Tuning a helical minibinder against translation initiation factor IF-3

The starting design is a 73-residue minibinder whose two helices lie against bacterial translation initiation factor IF-3.

Target sequence: MRISRKKRPKKKLIPHYNVNEKITAEQLRLLGDDGSNIGVFSLSEALRMAKEEDLDLVEINPKSDPPVAQLKNFKHFKYQKEKEVRKQRSNTHISDIKGVRLSMRIGKGDIETKKKQAEKFLSRGDKVRLEIILRGAERYKTPLAYKVVEDFFALLSENMNVKFEQETKRQGNKITAIITKY

Starting binder: SAAEREREIRRIFRQIRGAVRALRKAQKLLRELNRNPSAGNEALAPKTRREIAELYRRLSELVDQHDEVKARQ

Structure prediction before any mutation:
């Protein structure tokens, strides 16, 4: 009979994150609250930046070398996640959010197709979620992804009155924005 | 020298912190402009988006410089 069975935790609904002083790494790759790469810093330097910006330092990838941490308002992030889970229902019956995926190196032909798709959704009264998935080295090229989103928004703006409902932000390996017609 | 390299690393670190602060302020302003539409705010939003894009470019350059200086022997 095994006495110390390697029983995995049960009912873990939310990943555990080391926050602030609970982080033990000596050096960290630091991301801003928008997901932008800030560089590699000591724990003390990263904590200083978090304090100066009135944010928490959250170790989001402890397995990387160096581990990756992000500046976040962790309390607000948890609250917003809990609030979204309570909503549960999508509001697809009144207004829907339709995904339009872009790539970091989207070509001219593809961008026109995606533009027409987004215009179709917006014309029907739907909102459009623009999404870029960052892969490999792209995970450190957030500025390019922001430029792609801004350029696409500018193209939509040529023919429609559109605005950002959610400004471009990074969520893990995704760059997202939500656009609505007005 | 090692002392000169460390001084340069700290100098670049200060510039990175300044760029992050400026970027966060611009992003906050953009959210305010989008929440309170008016003719003035509609005119300011594109300018603020361009400023944010430039700050991202500057931050990327500073991070590359910081990594480069730290990699010297």
């Amino acid at each position: 009979m095994r006495i110390s069975r390697k029983k995995r935790p049960k009912k873990k609904l939310i990943p555990h994150y080391n926050v602030n002083e609970k982080i033990t790494a000596e050096q960290l790759r630091l991301l801003g609250d928008d997901g932008s790469n800030i560089g590699v810093f000591s724990l003390s330097e990263a904590l200083r930046m978090a304090k100066e910006e009135d944010l928490d330092l959250v170790e989001i990838n402890p397995k990387s070398d160096p581990p990756v941490a992000q500046l976040k308002n962790f309390k607000h992030f948890k609250y917003q996640k809990e609030k979204e889970v309570r909503k549960q229902r999508s509001n697809t019956h009144i207004s829907d959010i339709k995904g339009v995926r872009l790539s970091m190196r989207i070509g001219k032909g593809d961008i026109e197709t995606k533009k027409k798709q987004a215009e179709k959704f917006l014309s029907r009264g739907d909102k459009v979620r623009l999404e870029i998935i960052l892969r490999g080295a792209e995970r450190y090229k957030t500025p390019l992804a922001y430029k792609v989103v801004e350029d696409f928004f500018a193209l939509l703006s040529e023919n429609m009155n559109v605005k950002f409902e959610q400004e471009t932000k990074r969520q893990g390996n995704k760059i997202t924005a939500i656009i609505t017609k007005y | 020298s090692a002392a000169e390299r460390e001084r340069e690393i700290r100098r670049i670190f200060r510039q990175i912190r300044g760029a992050v602060r400026a970027l966060r302020k611009a992003q906050k302003l953009l959210r305010e402009l989008n929440r309170n539409p008016s003719a003035g705010n509609e005119a300011l939003a594109p300018k603020t988006r361009r400023e944010i894009a430039e700050l991202y470019r500057r931050l990327s350059e500073l991070v590359d410089q910081h990594d480069e200086v730290k990699a010297r022997q």

On the binder's first helix, F13 rests on a patch around the target's F41 and M49, while R17, R21 and R24 pair with acidic target side chains. The second helix contributes R49, Y56, V63, H66 and K70. Every structure and binding effect here is computed rather than measured. Mutations are always in the binder, and each design is compared with the current lead, initially this starting sequence.

The first design combines E42→L and R49→D on the second helix. E42 has no steady partner, while R49 lies against the target's E150 and F164 and forms a salt bridge with E167. This variant is predicted to bind much less strongly, and it cannot be placed reliably on the target. An aspartate may be repelled by those glutamates, though the two mutations cannot be separated.

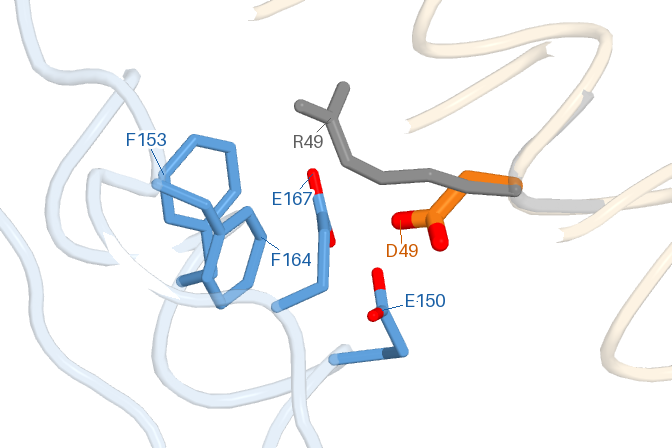
R49→D is overlaid on the starting pose near target E150, F164 and E167, with the old side chain gray, the new one orange and target residues blue. The close-ups each come from a single predicted structure, whose polar contacts are dashed; the text follows the consensus of the predictions, so the two can differ.

Next, R49→E is paired with F13→I, replacing a ring that touches the target's F41, E45 and M49. The predicted effect is a large reduction in binding, with no dependable pose. Charge reversal, lost aromatic packing or both could be responsible.

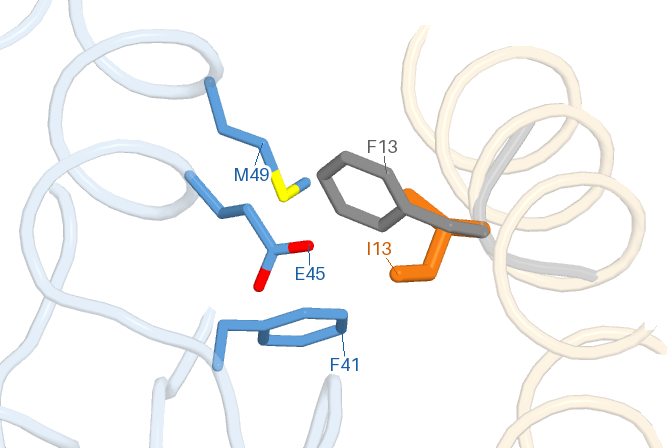
F13→I is overlaid on the starting pose near target F41, E45 and M49.

Y56→I replaces a tyrosine that hydrogen-bonds to the target's D34 and touches S36, P143 and Y146. In predicted binding, this is a long step backward, and the placement becomes uncertain. Isoleucine has neither the hydroxyl nor the broad ring, and either loss may matter.

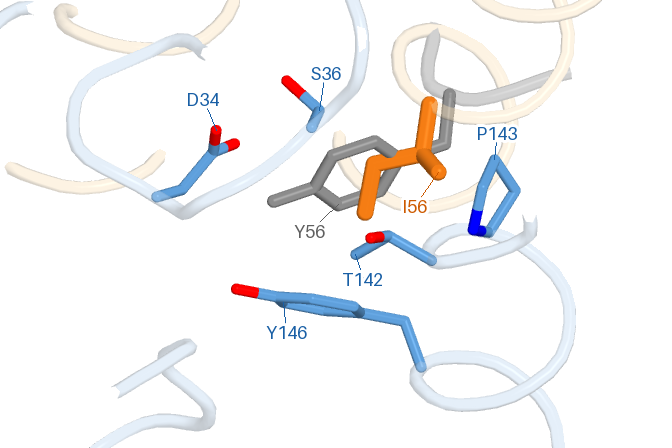
Y56→I is overlaid on the starting pose near target D34, S36, P143 and Y146.

R17→Y and R49→L remove two positive charges, including one that pairs with the target's E52, beside M49 and R48. The model predicts much looser binding and settles on no clear arrangement. No acid is added here, so lost salt bridges are a plausible cause.

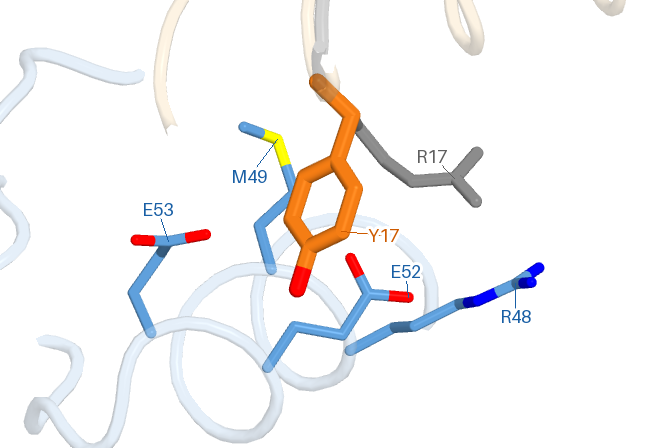
R17→Y is overlaid on the starting pose near target R48, M49 and E52.

R49→E returns alongside H66→F, which replaces a histidine resting on the target's F41. The variant is expected to bind far less strongly, again without a reliable pose. Suspicion falls on the repeated loss of R49, although it has always come with a second mutation.

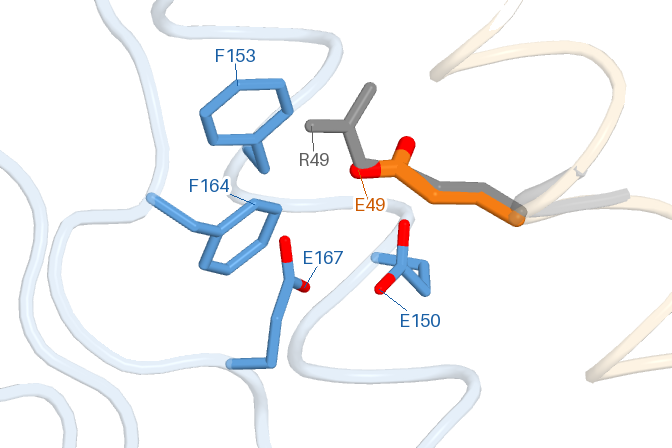
R49→E is overlaid on the starting pose near target E150, F164 and E167.

V20→K changes a first-helix valine that only grazes the target's I38 and M49. Computed binding falls sharply, and no convincing complex emerges. A long, charged lysine probably fits poorly beside these nonpolar groups.

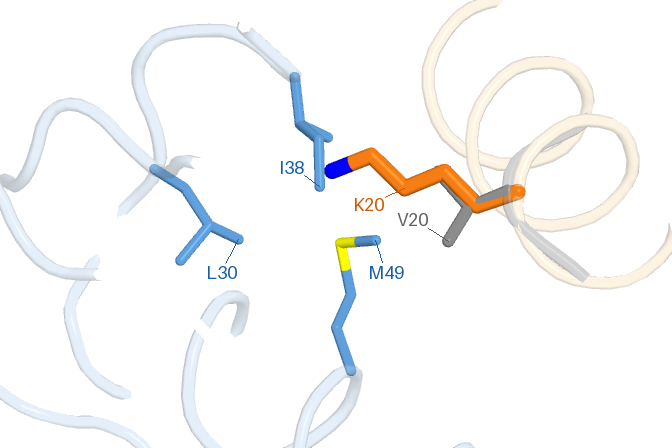
V20→K is overlaid on the starting pose near target L30, I38 and M49.

R24→K alters an arginine that bridges the target's D33 and E53, hydrogen-bonds to the E53 backbone and leans on L55. This is a major setback for predicted binding, leaving the pose unresolved. Lysine keeps the charge, so the site seems to need arginine's flat head, which can engage several partners at once.

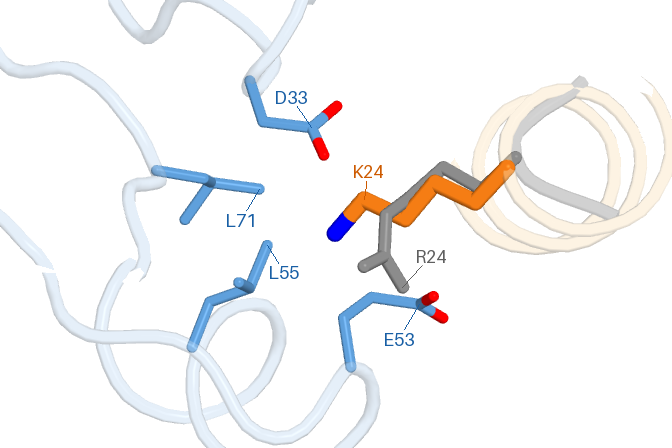
R24→K is overlaid on the starting pose near target D33, E53 and L55.

L23→Y enlarges a neighboring leucine that brushes the target's D34. The predicted hold is much weaker, with no trustworthy placement. The ring may be too bulky, but leucine's slight contact does not settle the matter.

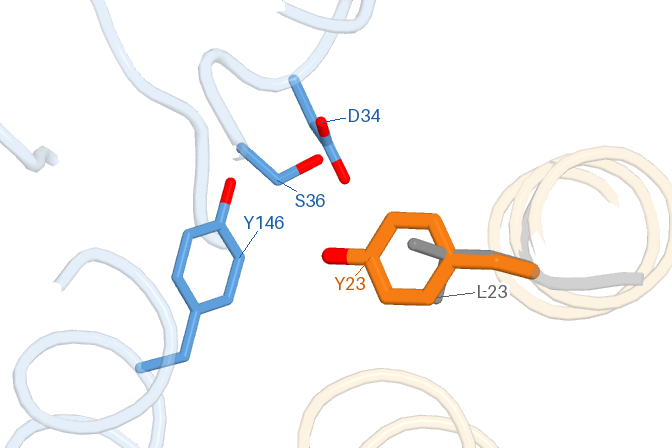
L23→Y is overlaid on the starting pose near target D34, S36 and Y146.

R10→E and R14→D reverse two first-helix charges, neither in steady contact with the target. The variant is predicted to bind much more strongly, and it becomes the current lead. E10 forms a salt bridge with the target's R48, and D14 lightly touches the same residue. Binder R17 loses its contact with target M49, and binder R24 its backbone hydrogen bond to target E53. Replacing positive charges with negative ones near R48 likely outweighs those losses, though the credit belongs to the pair.

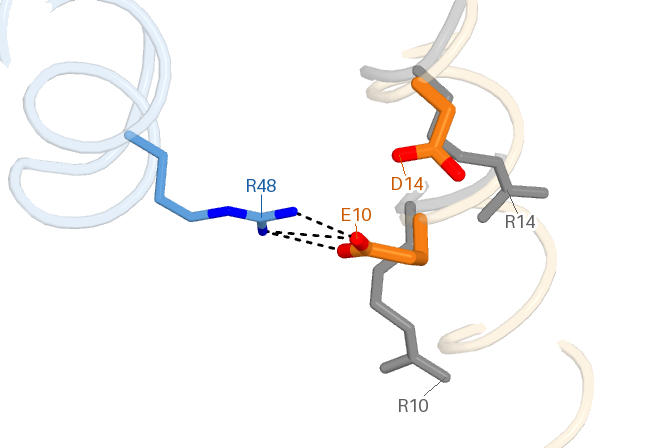
R10→E and R14→D are shown with target R48.

On this new lead, I16→L reshapes a side chain touching the target's F41, and L30→H changes one that now has no steady partner. Predicted binding drops steeply, with no credible pose. Leucine's different branching may disturb the packing, but the histidine could also be at fault.

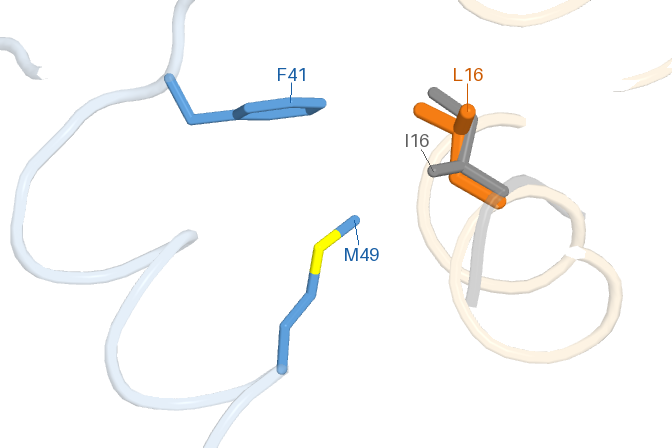
I16→L is shown with target F41 and M49.

R17→I removes the arginine that pairs with the target's E52 but sits close to its positively charged R48. In predicted binding this is an improvement, and it joins the current lead. I17 nestles against target R48, M49 and E52. Binder R24 regains its backbone hydrogen bond, while E10 loses its salt bridge in this model. Nonpolar packing and relief from charge repulsion probably explain the gain.

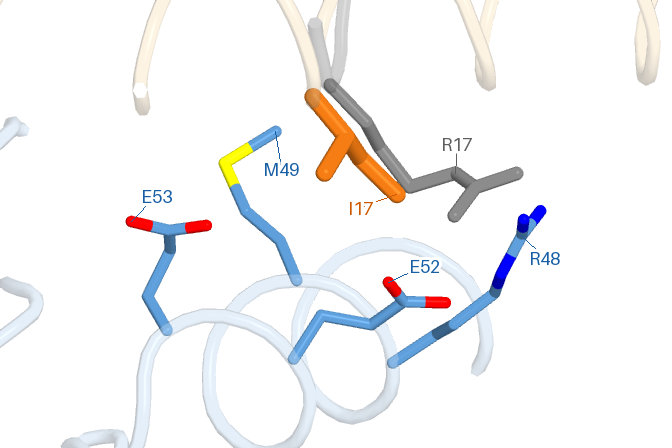
R17→I is shown with target R48, M49 and E52.

E51→R reverses a second-helix charge that has no lasting target contact. The modeled complex suggests essentially unchanged binding, so the lead stands. The arginine finds no partner either, which likely explains the indifference.

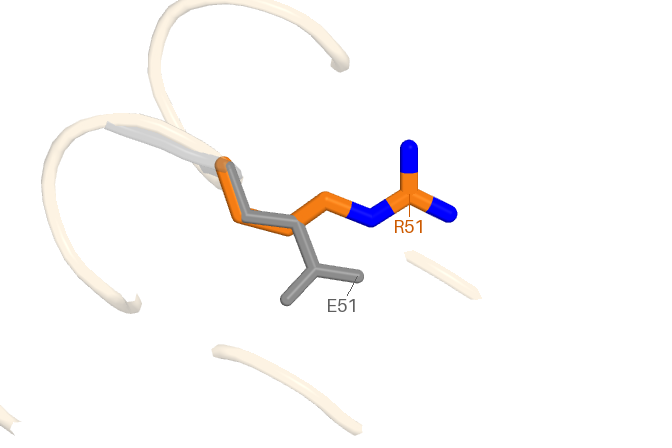
E51→R is shown in overlay, with no target residue close enough to draw.

H66→F now comes with V69→A. In the current lead, H66 touches the target's F41 and hydrogen-bonds to E45, while V69 has no regular contact. The variant is predicted to bind less strongly and is set aside. F66 touches both target residues but cannot make the hydrogen bond, and A69 stays unengaged. Binder I17 and V20 also lose contact with target M49. These losses may outweigh gains elsewhere, including a restored E10 salt bridge, although neither mutation is tested alone.

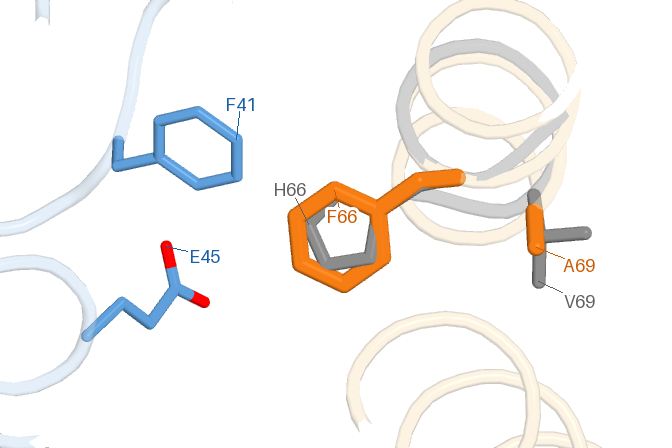
H66→F and V69→A are shown in overlay with target F41 and E45.

A39→R lengthens a second-helix residue that does not engage the target. It does essentially nothing to predicted binding and is not kept. R39 also makes no steady contact, presumably because it lies outside the interface.

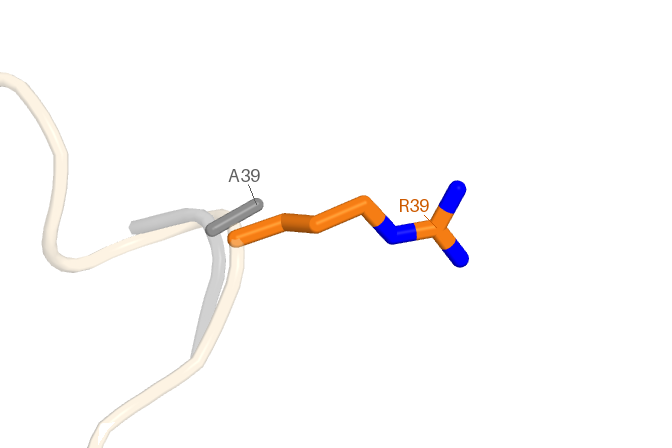
A39→R is shown with no target residue close enough to draw.

L59→R replaces a second-helix leucine that just reaches the target's I38. This is a step forward in predicted binding and gives a new lead. R59 lies along target I38, hydrogen-bonds to S36 and the N37 backbone, and forms a salt bridge with E150. Binder A53 and Y56 also gain contacts with target E158 and A154, respectively. Arginine seems to suit this mixed surface, with its stem on the nonpolar part and its tip among polar groups.

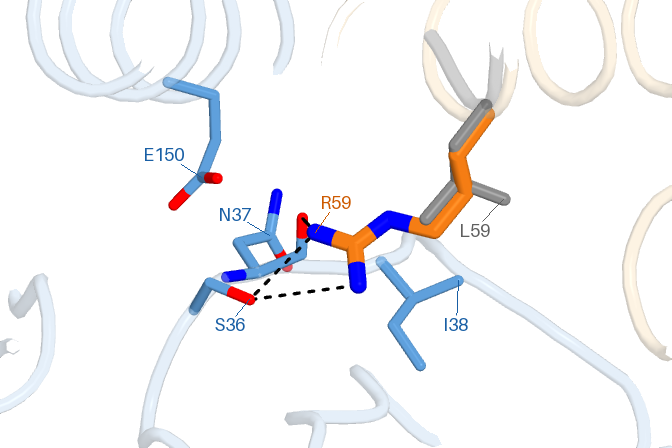
L59→R is shown in overlay with target S36, N37, I38 and E150.

I16→T and A53→T put threonines where I16 touches the target's F41 and A53 touches S157 and E158. The model predicts no real change in binding, and neither is retained. T16 only skims target M49, while T53 keeps the E158 contact. Binder R59 loses its salt bridge, hinting that its value does not rest on that pairing alone.

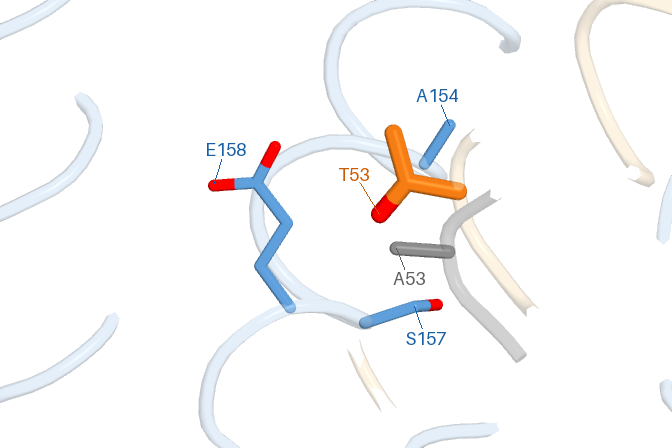
A53→T is shown with target A154, S157 and E158.

R58→Y swaps a second-helix arginine with no steady target partner for an aromatic ring. The variant is expected to bind about as strongly, leaving the lead unchanged. Y58 is equally unengaged, so this position appears to contribute little.

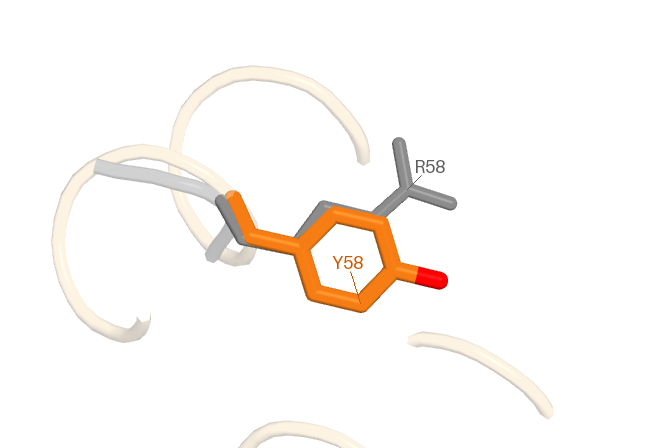
R58→Y is shown with no target residue close enough to draw.

I16→V shortens the side chain on the target's F41, while Q27→I replaces a glutamine hydrogen-bonded to its D34. The predicted effect on binding is negligible, and the lead stays. V16 lightly touches target I38, F41 and M49, and I27 rests against D34. Valine and threonine share isoleucine's branching near the backbone, which might explain why their designs fare better than the leucine one, though each carries another mutation.

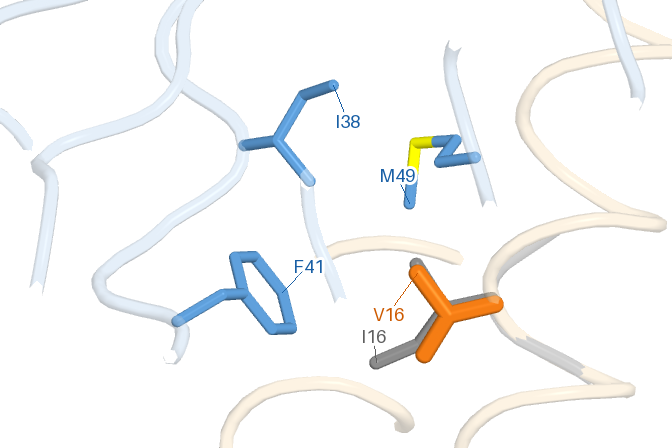
I16→V is shown with target I38, F41 and M49.

The best design overall carries R10→E, R14→D, R17→I and L59→R. It is predicted to bind far better than the start, with a confidently modeled interface.

Final binder: SAAEREREIERIFDQIIGAVRALRKAQKLLRELNRNPSAGNEALAPKTRREIAELYRRRSELVDQHDEVKARQ

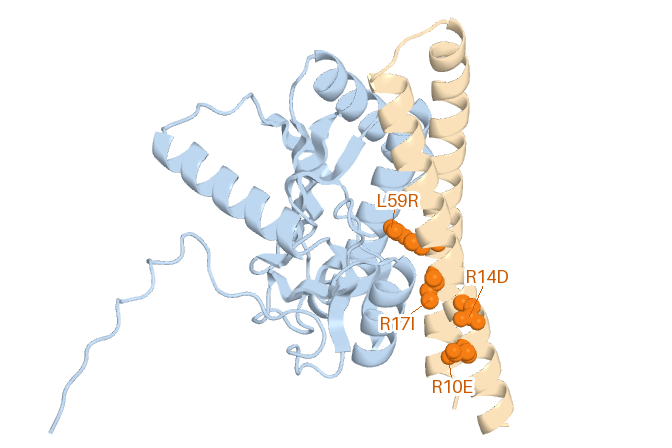
The final complex is shown with the target pale blue, the binder pale orange and side chains that differ from the start as orange spheres.

On the binder's first helix, the predictions favor acids at 10 and 14, both paired with the target's R48 in the final model. They favor nonpolar F13 and I17 over the target's M49, followed by R21 and R24 against its acidic D33, E52 and E53. At 24, lysine is a poor substitute.

On the second helix, they favor tyrosine at 56 for the target's D34, arginine at 59 for its S36 to I38 stretch and, more tentatively, histidine at 66 for its F41 and E45. R49 is prudent to keep, but it ends up against target M160, so its original salt bridge may not be the reason.

The models argue against lysine at binder position 20 and tyrosine at 23, even though the original residues make only light contact in the starting design. The mutations at 39, 51 and 58, which have no steady target partners, bring no predicted benefit.